The starting design is a nanobody (VHH) modelled against a DUF2767 family protein from Enterobacterales, where it lies across a mostly helical surface.

Target sequence: MTRPGYGCILGGNCTEATMVDQGSDPIYDEACRIVGQSCLMLAQNGDEISRAQVAYQLKRIHWQIMEKTGESNLAIKLAIEQLEDGLEE

Starting nanobody: QVQLVESGGGLVQAGGSLRLSCAASGSTISRYYMGWYRQAPGKQRELVAVIMSADFTQYADSVEGRSTISSDNAKNTVYLQLSSLKPEDTAVYYCNADGRPNYYDPREDRYWGQGTQVTVSS

Structure prediction before any mutation:
Amino acid sequence: MTRPGYGCILGGNCTEATMVDQGSDPIYDEACRIVGQSCLMLAQNGDEISRAQVAYQLKRIHWQIMEKTGESNLAIKLAIEQLEDGLEE
Amino acid sequence: QVQLVESGGGLVQAGGSLRLSCAASGSTISRYYMGWYRQAPGKQRELVAVIMSADFTQYADSVEGRSTISSDNAKNTVYLQLSSLKPEDTAVYYCNADGRPNYYDPREDRYWGQGTQVTVSS
């Protein structure tokens, strides 16, 4: 996800020969999928859907994965950070 | 790129307490999810505690209620307070820095300290 192709292209040359298919970034795509799942789970439980609530849920999931596998999950971390980007603390 | 140095370990009697410190240099701890792991002889290293933000800490069941992870950004240091220590807590304790990715550079970025020995006698 370092400098997504369409991201640079959107900033400079996206309007030309760069109308590519959805140029896949597997880490970012997985982060988006995980966020979507978390939103649906919150909705099913009758909870408010917010940046903070989704991020909190993802932090809990991240802990569970680390505890069971010993491995950090990059897509979940990216999702958490994207949700919390711009929060002042 | 970040260096982690643990301290505060030692020999303590069961029921006692210790405060472990992890001093970081080369980068600020706020750029990382900070954690503590431990490894007893002949066992796999296990996660003990993590602090992902001031409002999010988690603990392994084995130390829940007996440990507190905290950070001091001004000193660039993370702490693990252990109390009501048991012989089963005997292990080498390692500090870990697990990088916070961002959209433009989502690389994995994990660092480990050299460890500090905790020995709990009965």
């Amino acid at each position: 996800m370092t400098r997504p192709g369409y991201g640079c292209i959107l900033g400079g040359n996206c309007t030309e020969a760069t109308m590519v298919d959805q140029g896949s970034d597997p880490i970012y795509d997985e982060a988006c999928r995980i966020v979507g799942q978390s939103c649906l789970m919150l909705a099913q439980n009758g909870d408010e859907i917010s940046r903070a609530q989704v991020a909190y849920q993802l932090k809990r999931i991240h802990w569970q994965i680390m505890e069971k596998t010993g491995e950090s999950n990059l897509a979940i971390k990216l999702a958490i950070e994207q949700l919390e980007d711009g929060l002042e603390e | 790129q970040v260096q982690l140095v643990e301290s505060g370990g030692g020999l303590v009697q069961a029921g006692g307490s210790l405060r472990l410190s992890c001093a970081a240099s080369g980068s600020t701890i706020s750029r990382y999810y900070m954690g503590w792991y431990r490894q007893a002889p002949g066992k796999q290293r296990e996660l003990v505690a993590v602090i992902m933000s001031a409002d999010f800490t988690q603990y392994a069941d084995s130390v829940e209620g007996r440990s507190t992870i905290s950070s001091d950004n001004a000193k660039n240091t993370v702490y693990l307070q252990l109390s009501s220590l048991k012989p089963e807590d005997t292990a080498v304790y390692y500090c870990n820095a697990d990088g916070r990715p961002n959209y433009y550079d989502p690389r994995e970025d994990r660092y480990w300290g050299q460890g500090t020995q905790v020995t709990v006698s009965s």

The binder's CDR2 loop and framework residue Leu47 cover the target helix carrying Tyr56, Lys59, Arg60, His62 and Trp63. CDR3 meets a second patch around target Ser72, Leu74, Lys77, Leu78 and Glu81, and binder Tyr33 in CDR1 spans the two. Residues are numbered sequentially along each chain, not by an antibody scheme.

Every structure and binding outcome here is a computed prediction, with no laboratory measurement behind it. Each candidate is built from and compared with the baseline, the best design so far. Substitutions always refer to the binder.

## Candidate 1

In CDR3, Arg100 forms a salt bridge with target Glu81, and Pro101 rests on target Leu74, Lys77 and Leu78. What do Arg100Asn and Pro101Arg do?

Prediction: The candidate roughly ties with the baseline, which stays. It docks differently, with a backbone hydrogen bond between Asn100 and target Arg60, while Arg101 meets target Gln64 and pairs with Glu67. These contacts may offset the lost ones.

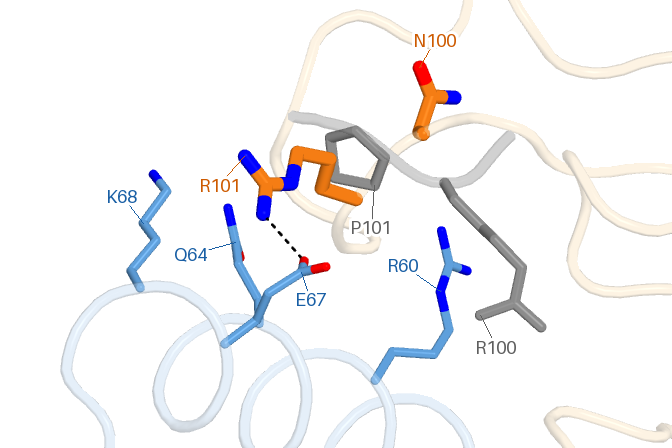
Arg100Asn and Pro101Arg in the new pose near target Arg60, Gln64 and Glu67, with old side chains overlaid in gray, new ones in orange and target residues in blue. These views use one predicted model apiece and draw its polar contacts as dashes; the description keeps to bonds found in a majority of the models.

## Candidate 2

Binder Tyr59 in CDR2 grazes target Trp63. In CDR3, Gly99 makes a backbone hydrogen bond to target Lys77, and Tyr103 leans on target Tyr28. How do Tyr59Lys, Gly99Ser and Tyr103His fare?

Prediction: The trio underperforms in silico. The binder adopts another pose, where its Lys59 and Ser99 only brush target Ala52 and Arg60, and His103 has no lasting partner. No single substitution can be blamed.

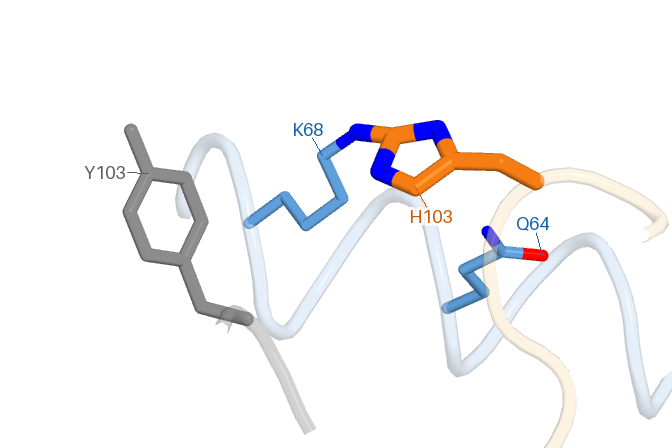
Tyr103His, overlaid in the new pose, with target Gln64 and Lys68.

## Candidate 3

Asp98 in CDR3 hydrogen-bonds to target Ser72 and forms a salt bridge with Lys77, which binder Pro101 also touches. What follows from Asp98Tyr with Pro101Glu?

Prediction: This candidate underperforms heavily in silico, and no reliable pose emerges. A bulky, neutral tyrosine probably cannot replace the charge pairing, and glutamate may sit poorly against the target's leucines.

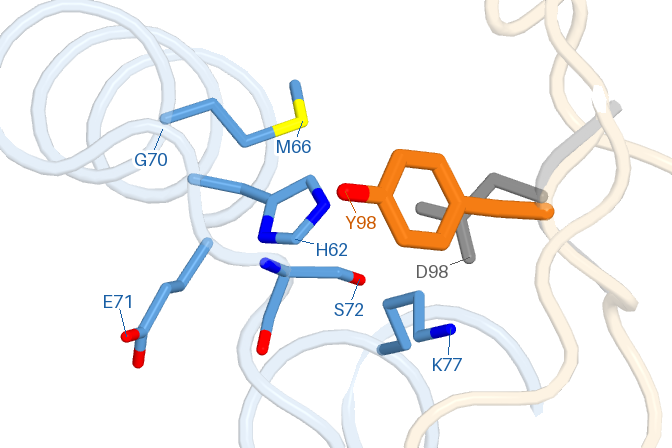
Asp98Tyr laid onto the earlier pose, near target Ser72 and Lys77.

## Candidate 4

Binder Tyr33 lies against target His62, Lys77 and Glu81, hydrogen-bonding to the glutamate. What happens when Tyr33Phe removes its hydroxyl?

Prediction: The design underperforms in silico. It docks another way, with Phe33 against target Tyr56, Arg60 and Trp63. The hydrogen bond seems to help set the pose, at least in this sequence background.

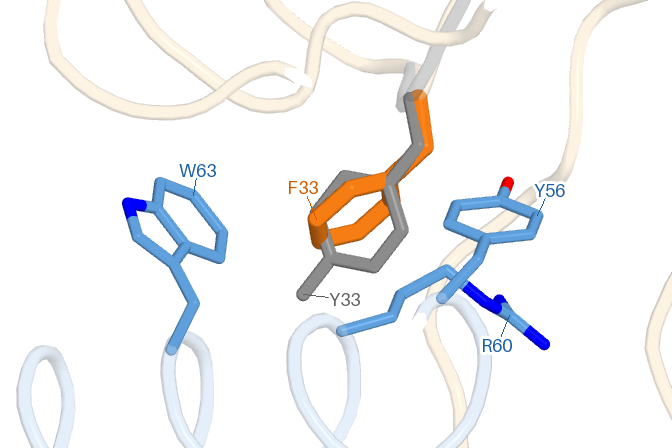
Tyr33Phe, overlaid in the new pose, with target Tyr56, Arg60 and Trp63.

## Candidate 5

In CDR2, Val50 touches target Trp63, and Phe56 covers target Tyr56, Lys59 and Arg60. How does the binder respond to Val50Asn and Phe56Ser?

Prediction: It underperforms by a wide margin in silico and cannot be placed with confidence. Small polar groups likely make poor partners for the target's aromatic rings and the carbon stems of its lysine and arginine.

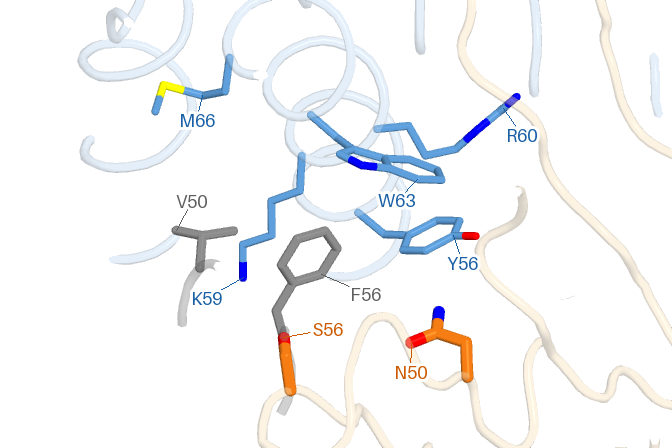
Val50Asn and Phe56Ser with target Tyr56, Lys59, Arg60 and Trp63.

## Candidate 6

Binder Gly99 has its backbone bond to target Lys77, while Asp105, also in CDR3, has no consistent contact. What comes of Gly99Met and Asp105Pro?

Prediction: In silico, the pair underperforms severely, leaving the pose uncertain. Replacing a flexible glycine and adding a rigid proline could each distort the loop.

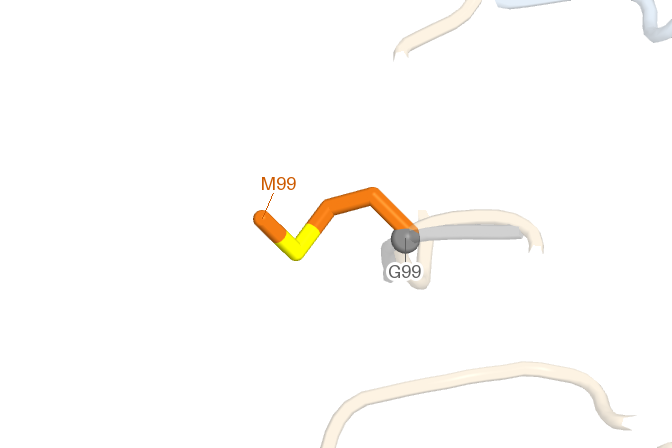
Gly99Met laid onto the earlier pose, with no target residue near enough to draw.

## Candidate 7

Target Glu81 takes a hydrogen bond from binder Tyr33 and a salt bridge from binder Arg100. What is the effect of Tyr33Ile with Arg100Leu?

Prediction: The candidate strongly underperforms in silico and has no dependable pose. Both new side chains are hydrocarbons, so the glutamate would presumably lose its polar partners.

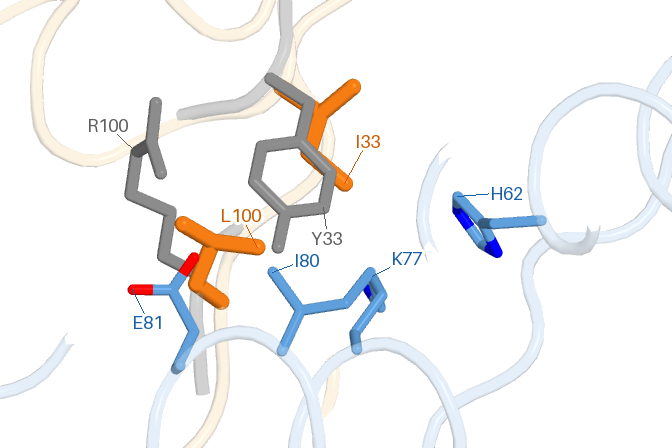
Tyr33Ile and Arg100Leu laid onto the earlier pose, near target His62, Lys77 and Glu81.

## Candidate 8

Binder Tyr59 skims target Trp63, and Glu108 in CDR3 touches target Leu74 while forming a salt bridge with Lys77. Where do Tyr59Leu and Glu108Asn lead?

Prediction: The pair outperforms the starting design in silico and becomes the baseline. Leu59 still only skims the tryptophan, while Asn108 keeps the leucine contact and hydrogen-bonds to the lysine. With binder Asp98 already pairing with that lysine, a neutral partner may suffice, but the contacts do not clearly explain the gain.

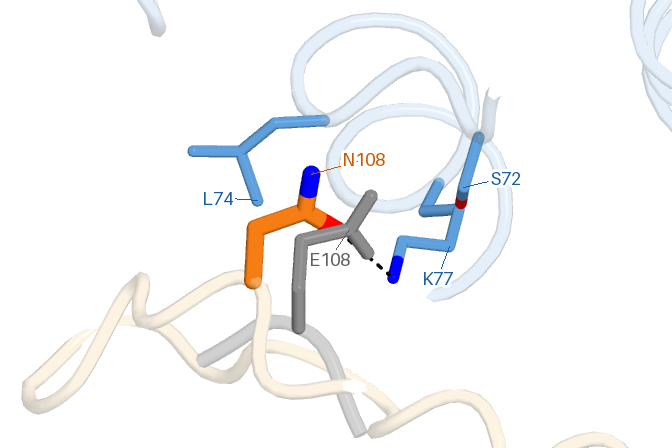
Glu108Asn with target Ser72, Leu74 and Lys77.

## Candidate 9

Pro106 in CDR3 makes only glancing contact with target Leu74. What does the larger, aromatic side chain of Pro106Tyr bring?

Prediction: The design underperforms sharply in silico. It takes a different pose, with Tyr106 on target Met41 and Ile61. In this background, proline may help hold the loop's shape.

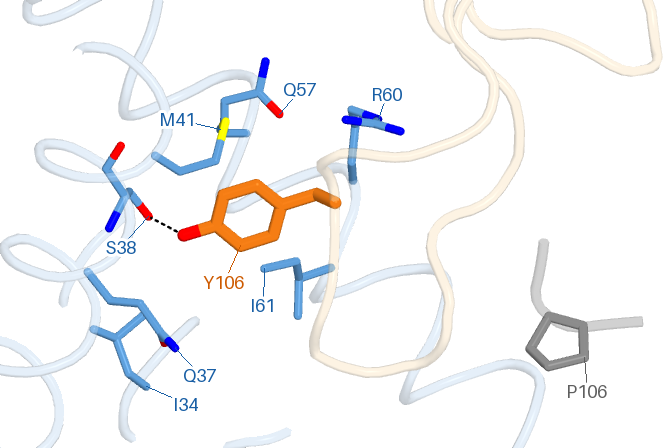
Pro106Tyr, overlaid in the new pose, with target residues including Met41 and Ile61.

## Candidate 10

Gln58 in CDR2 rests against target Trp63. Does Gln58Glu, similar in shape but negatively charged, make a difference?

Prediction: It underperforms greatly in silico, with no trustworthy pose. A plausible cause is the cost of stripping water from a carboxylate to set it against an aromatic ring.

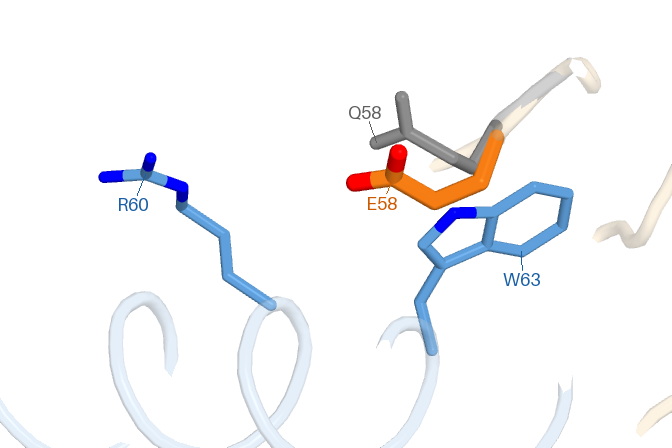
Gln58Glu laid onto the earlier pose, near target Arg60 and Trp63.

## Candidate 11

Asp55 in CDR2 has no stable contact with the target. What does Asp55Gly do?

Prediction: This substitution outperforms the baseline in silico and is carried forward. Gly55 has no regular partner either, but nearby Ser53 gains a backbone hydrogen bond to target Lys59 and a hydrogen bond to target Glu84, while binder Tyr33 leaves target His62. Glycine may let the loop turn more easily, and removing a negative charge may ease the approach to Glu84.

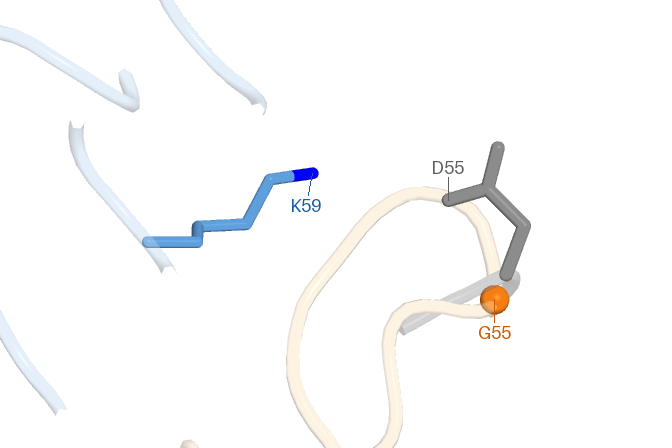
Asp55Gly with target Lys59.

## Candidate 12

In the current baseline, binder Tyr103 just brushes target Gln82. How does Tyr103Phe compare?

Prediction: It comes out about level and is not kept. Phe103 settles against target Tyr28, Leu78 and Gln82, and binder Gln58 gains a hydrogen bond to target Arg60. However, binder Pro101 and Arg110 lose their packing against target Glu81 and Ser72, respectively, so the changes may cancel.

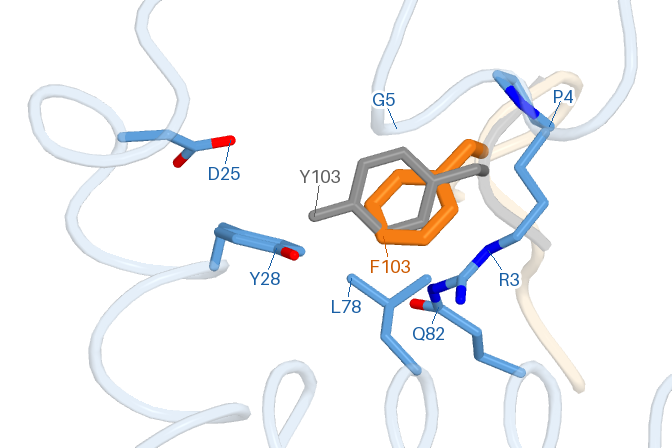
Tyr103Phe with target residues including Tyr28, Leu78 and Gln82.

## Candidate 13

Binder Gln58 still lies on target Trp63. How does Gln58Glu fare now that its loop carries Gly55?

Prediction: Again it underperforms by a large margin in silico. The pose shifts, giving Glu58 a salt bridge to target Lys59 but placing it near negatively charged target Glu84. Binder Ala60 loses target Trp63, and binder Arg110 loses target Ser72. Both attempts suggest that an acid is unsuited to this position.

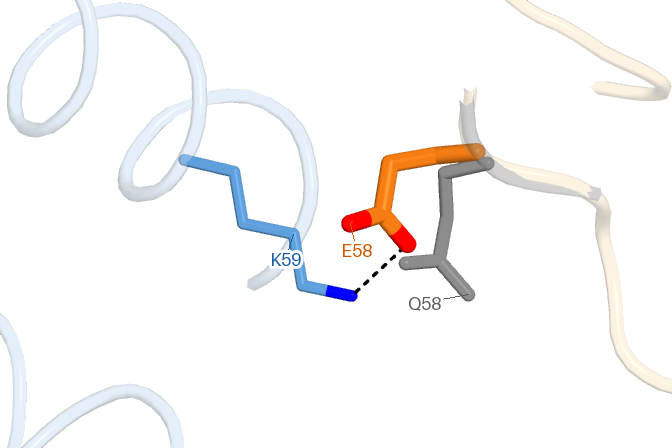
Gln58Glu, overlaid in the new pose, with target Lys59.

## Candidate 14

Met52 in CDR2 lies across target Lys59 and His62. Binder Arg100 pairs with target Glu81, and Asn108 contacts target Leu74 and Lys77. What results from Met52Ser, Arg100Asn and Asn108Val?

Prediction: The combination underperforms badly in silico. In a new pose, Ser52 has no persistent partner, Asn100 meets target Gln64, and Val108 grazes target Arg60. Disturbing both patches together probably undoes the original arrangement.

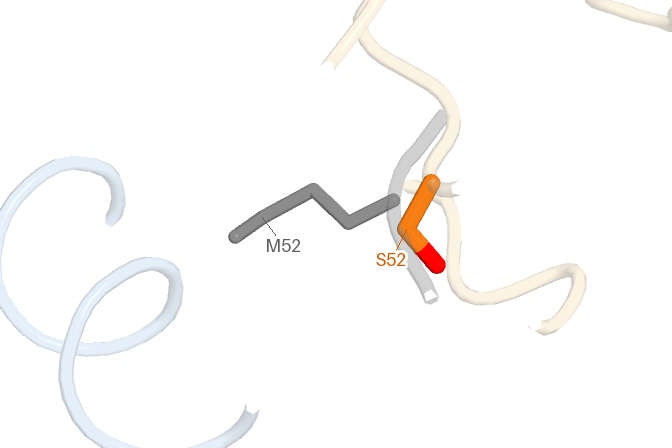
Met52Ser, overlaid in the new pose, with no target residue close enough to show.

## Candidate 15

Binder Tyr33 touches target Lys77 and hydrogen-bonds to Glu81, while Pro106 skims target Leu74. Arg110 in CDR3 meets target Ser72 and bonds to the backbone of target Gly70. What do Tyr33Phe, Pro106Tyr and Arg110Lys do together?

Prediction: They outperform the baseline in silico, and all three are kept. Tyr106 hydrogen-bonds to target Asp25 and lies against it, Ile27 and Leu78. Phe33 stays on target Lys77 without the bond to Glu81, and Lys110 sits near that lysine's like charge.

The tyrosine's added contact surface could explain the gain, but its contribution is not isolated. Tyr33Phe and Pro106Tyr each underperform alone on earlier baselines, so their effects appear to depend on the surrounding sequence.

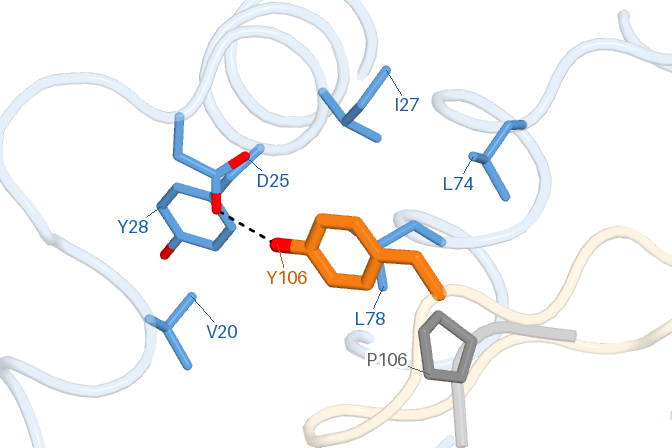
Pro106Tyr with target residues including Asp25, Ile27 and Leu78.

## Candidate 16

Binder Phe56 covers target Tyr56, Lys59 and Arg60, and Gln58 adjoins target Trp63. What happens with Phe56Glu and Gln58Met?

Prediction: The candidate underperforms steeply in silico, and its pose is unresolved. Although glutamate could in principle pair with the basic residues nearby, that seems not to replace the ring's packing. Methionine's part is unknown.

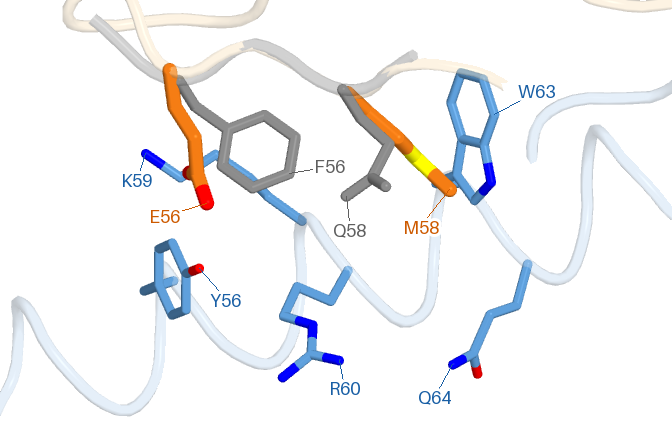
Phe56Glu and Gln58Met laid onto the earlier pose, near target Tyr56, Lys59, Arg60 and Trp63.

## Candidate 17

Binder Val50 touches target Trp63, Met52 spans target Lys59 and His62, and Tyr106 reaches target Asp25, Ile27 and Leu78. How do Val50Ile, Met52Thr and Tyr106Val perform?

Prediction: In silico, they underperform heavily. Ile50 adds target Met66, but Thr52 has no sustained contact and Val106 reaches only target Leu74. Binder Ser53 loses its hydrogen bonds, and Pro101 leaves target Glu81. The shorter side chains at 52 and 106 likely cost more than isoleucine adds.

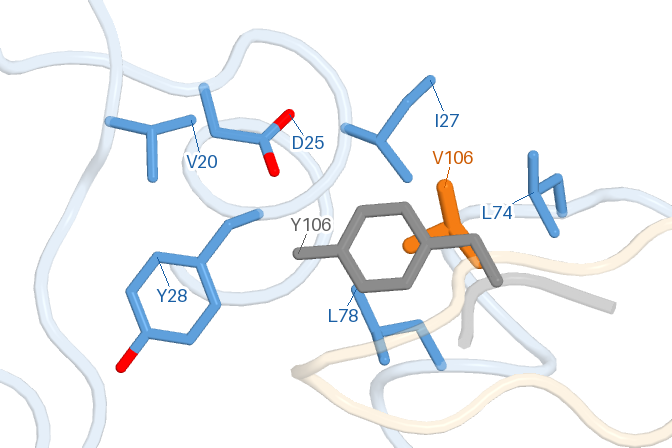
Tyr106Val with target Asp25, Ile27, Leu74 and Leu78.

## Candidate 18

The ring of binder Phe56 sits on target Tyr56, Lys59 and Arg60. What if Phe56Ala trims it to a methyl group?

Prediction: The design underperforms in silico. Ala56 retains only target Lys59, and binder Leu47 loses target Glu67. New contacts from Phe33 to target Glu81 and from Tyr106 to target Leu74 apparently do not make up for the missing ring.

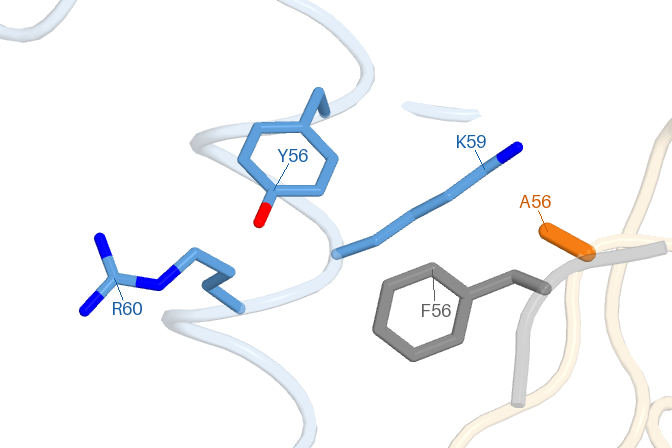
Phe56Ala with target Tyr56, Lys59 and Arg60.

## Candidate 19

Binder Leu59 grazes target Trp63, Pro101 nestles among target Leu74, Lys77, Leu78 and Glu81, and Asn108 contacts target Leu74 and Lys77. What comes of Pro101Gly with the reversions Leu59Tyr and Asn108Glu?

Prediction: This set underperforms by a wide margin in silico. Tyr59 remains peripheral and Glu108 regains its salt bridge, but Gly101 scarcely reaches target Glu81. Binder Phe33 adds target His62 and Ile80, while Tyr106 loses its packing against target Asp25. Losing proline's fit and rigidity is a likely cause, though the reversions also undo an earlier gain.

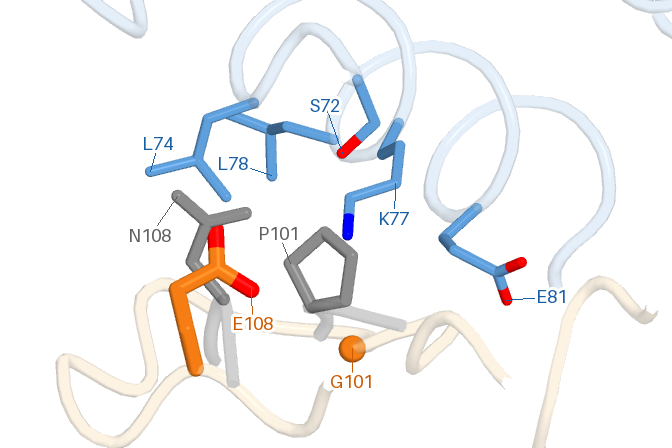
Pro101Gly and Asn108Glu with target Leu74, Lys77, Leu78 and Glu81.

## The resulting design

Candidate 15 is the best overall. It far outperforms the starting design in silico and has a confidently predicted interface. It carries Tyr33Phe, Asp55Gly, Tyr59Leu, Pro106Tyr, Glu108Asn and Arg110Lys.

Final nanobody: QVQLVESGGGLVQAGGSLRLSCAASGSTISRYFMGWYRQAPGKQRELVAVIMSAGFTQLADSVEGRSTISSDNAKNTVYLQLSSLKPEDTAVYYCNADGRPNYYDYRNDKYWGQGTQVTVSS

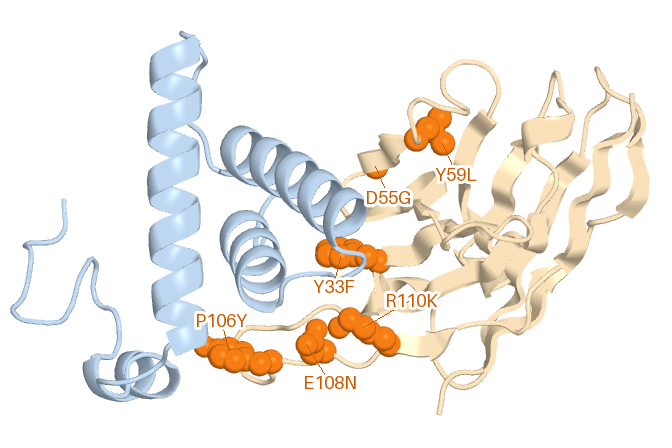
The whole final complex, with the target in pale blue, the binder in pale orange and side chains that differ from the start as orange spheres.

## What this target wants

Along the target helix from Tyr56 to Glu67, the predictions favor uncharged, largely hydrophobic cover: binder Leu47 and Val50, a long Met52, an aromatic Phe56 and a neutral Gln58. They also favor Gly55, which accompanies hydrogen bonds from Ser53 to target Lys59 and Glu84.

Around target Lys77 and Glu81, they favor complementary charges from binder Asp98 and Arg100, a small Gly99 and a snug Pro101, although these positions are only tested in combinations. An aromatic residue at binder position 33 and a polar Asn108 complete this patch. Binder Tyr106 extends the interface to target Asp25 and Ile27, but is favored only in the design that also has Phe33, Gly55 and Lys110.

The predictions disfavor glutamate at binder position 58 and loss of the ring at 56. They also disfavor combinations that shorten Met52, put glycine or glutamate at 101, or replace the charges at 98 and 100 with hydrophobic side chains. An added salt bridge does not by itself improve predicted binding, so each substitution is best judged by what happens to the whole interface.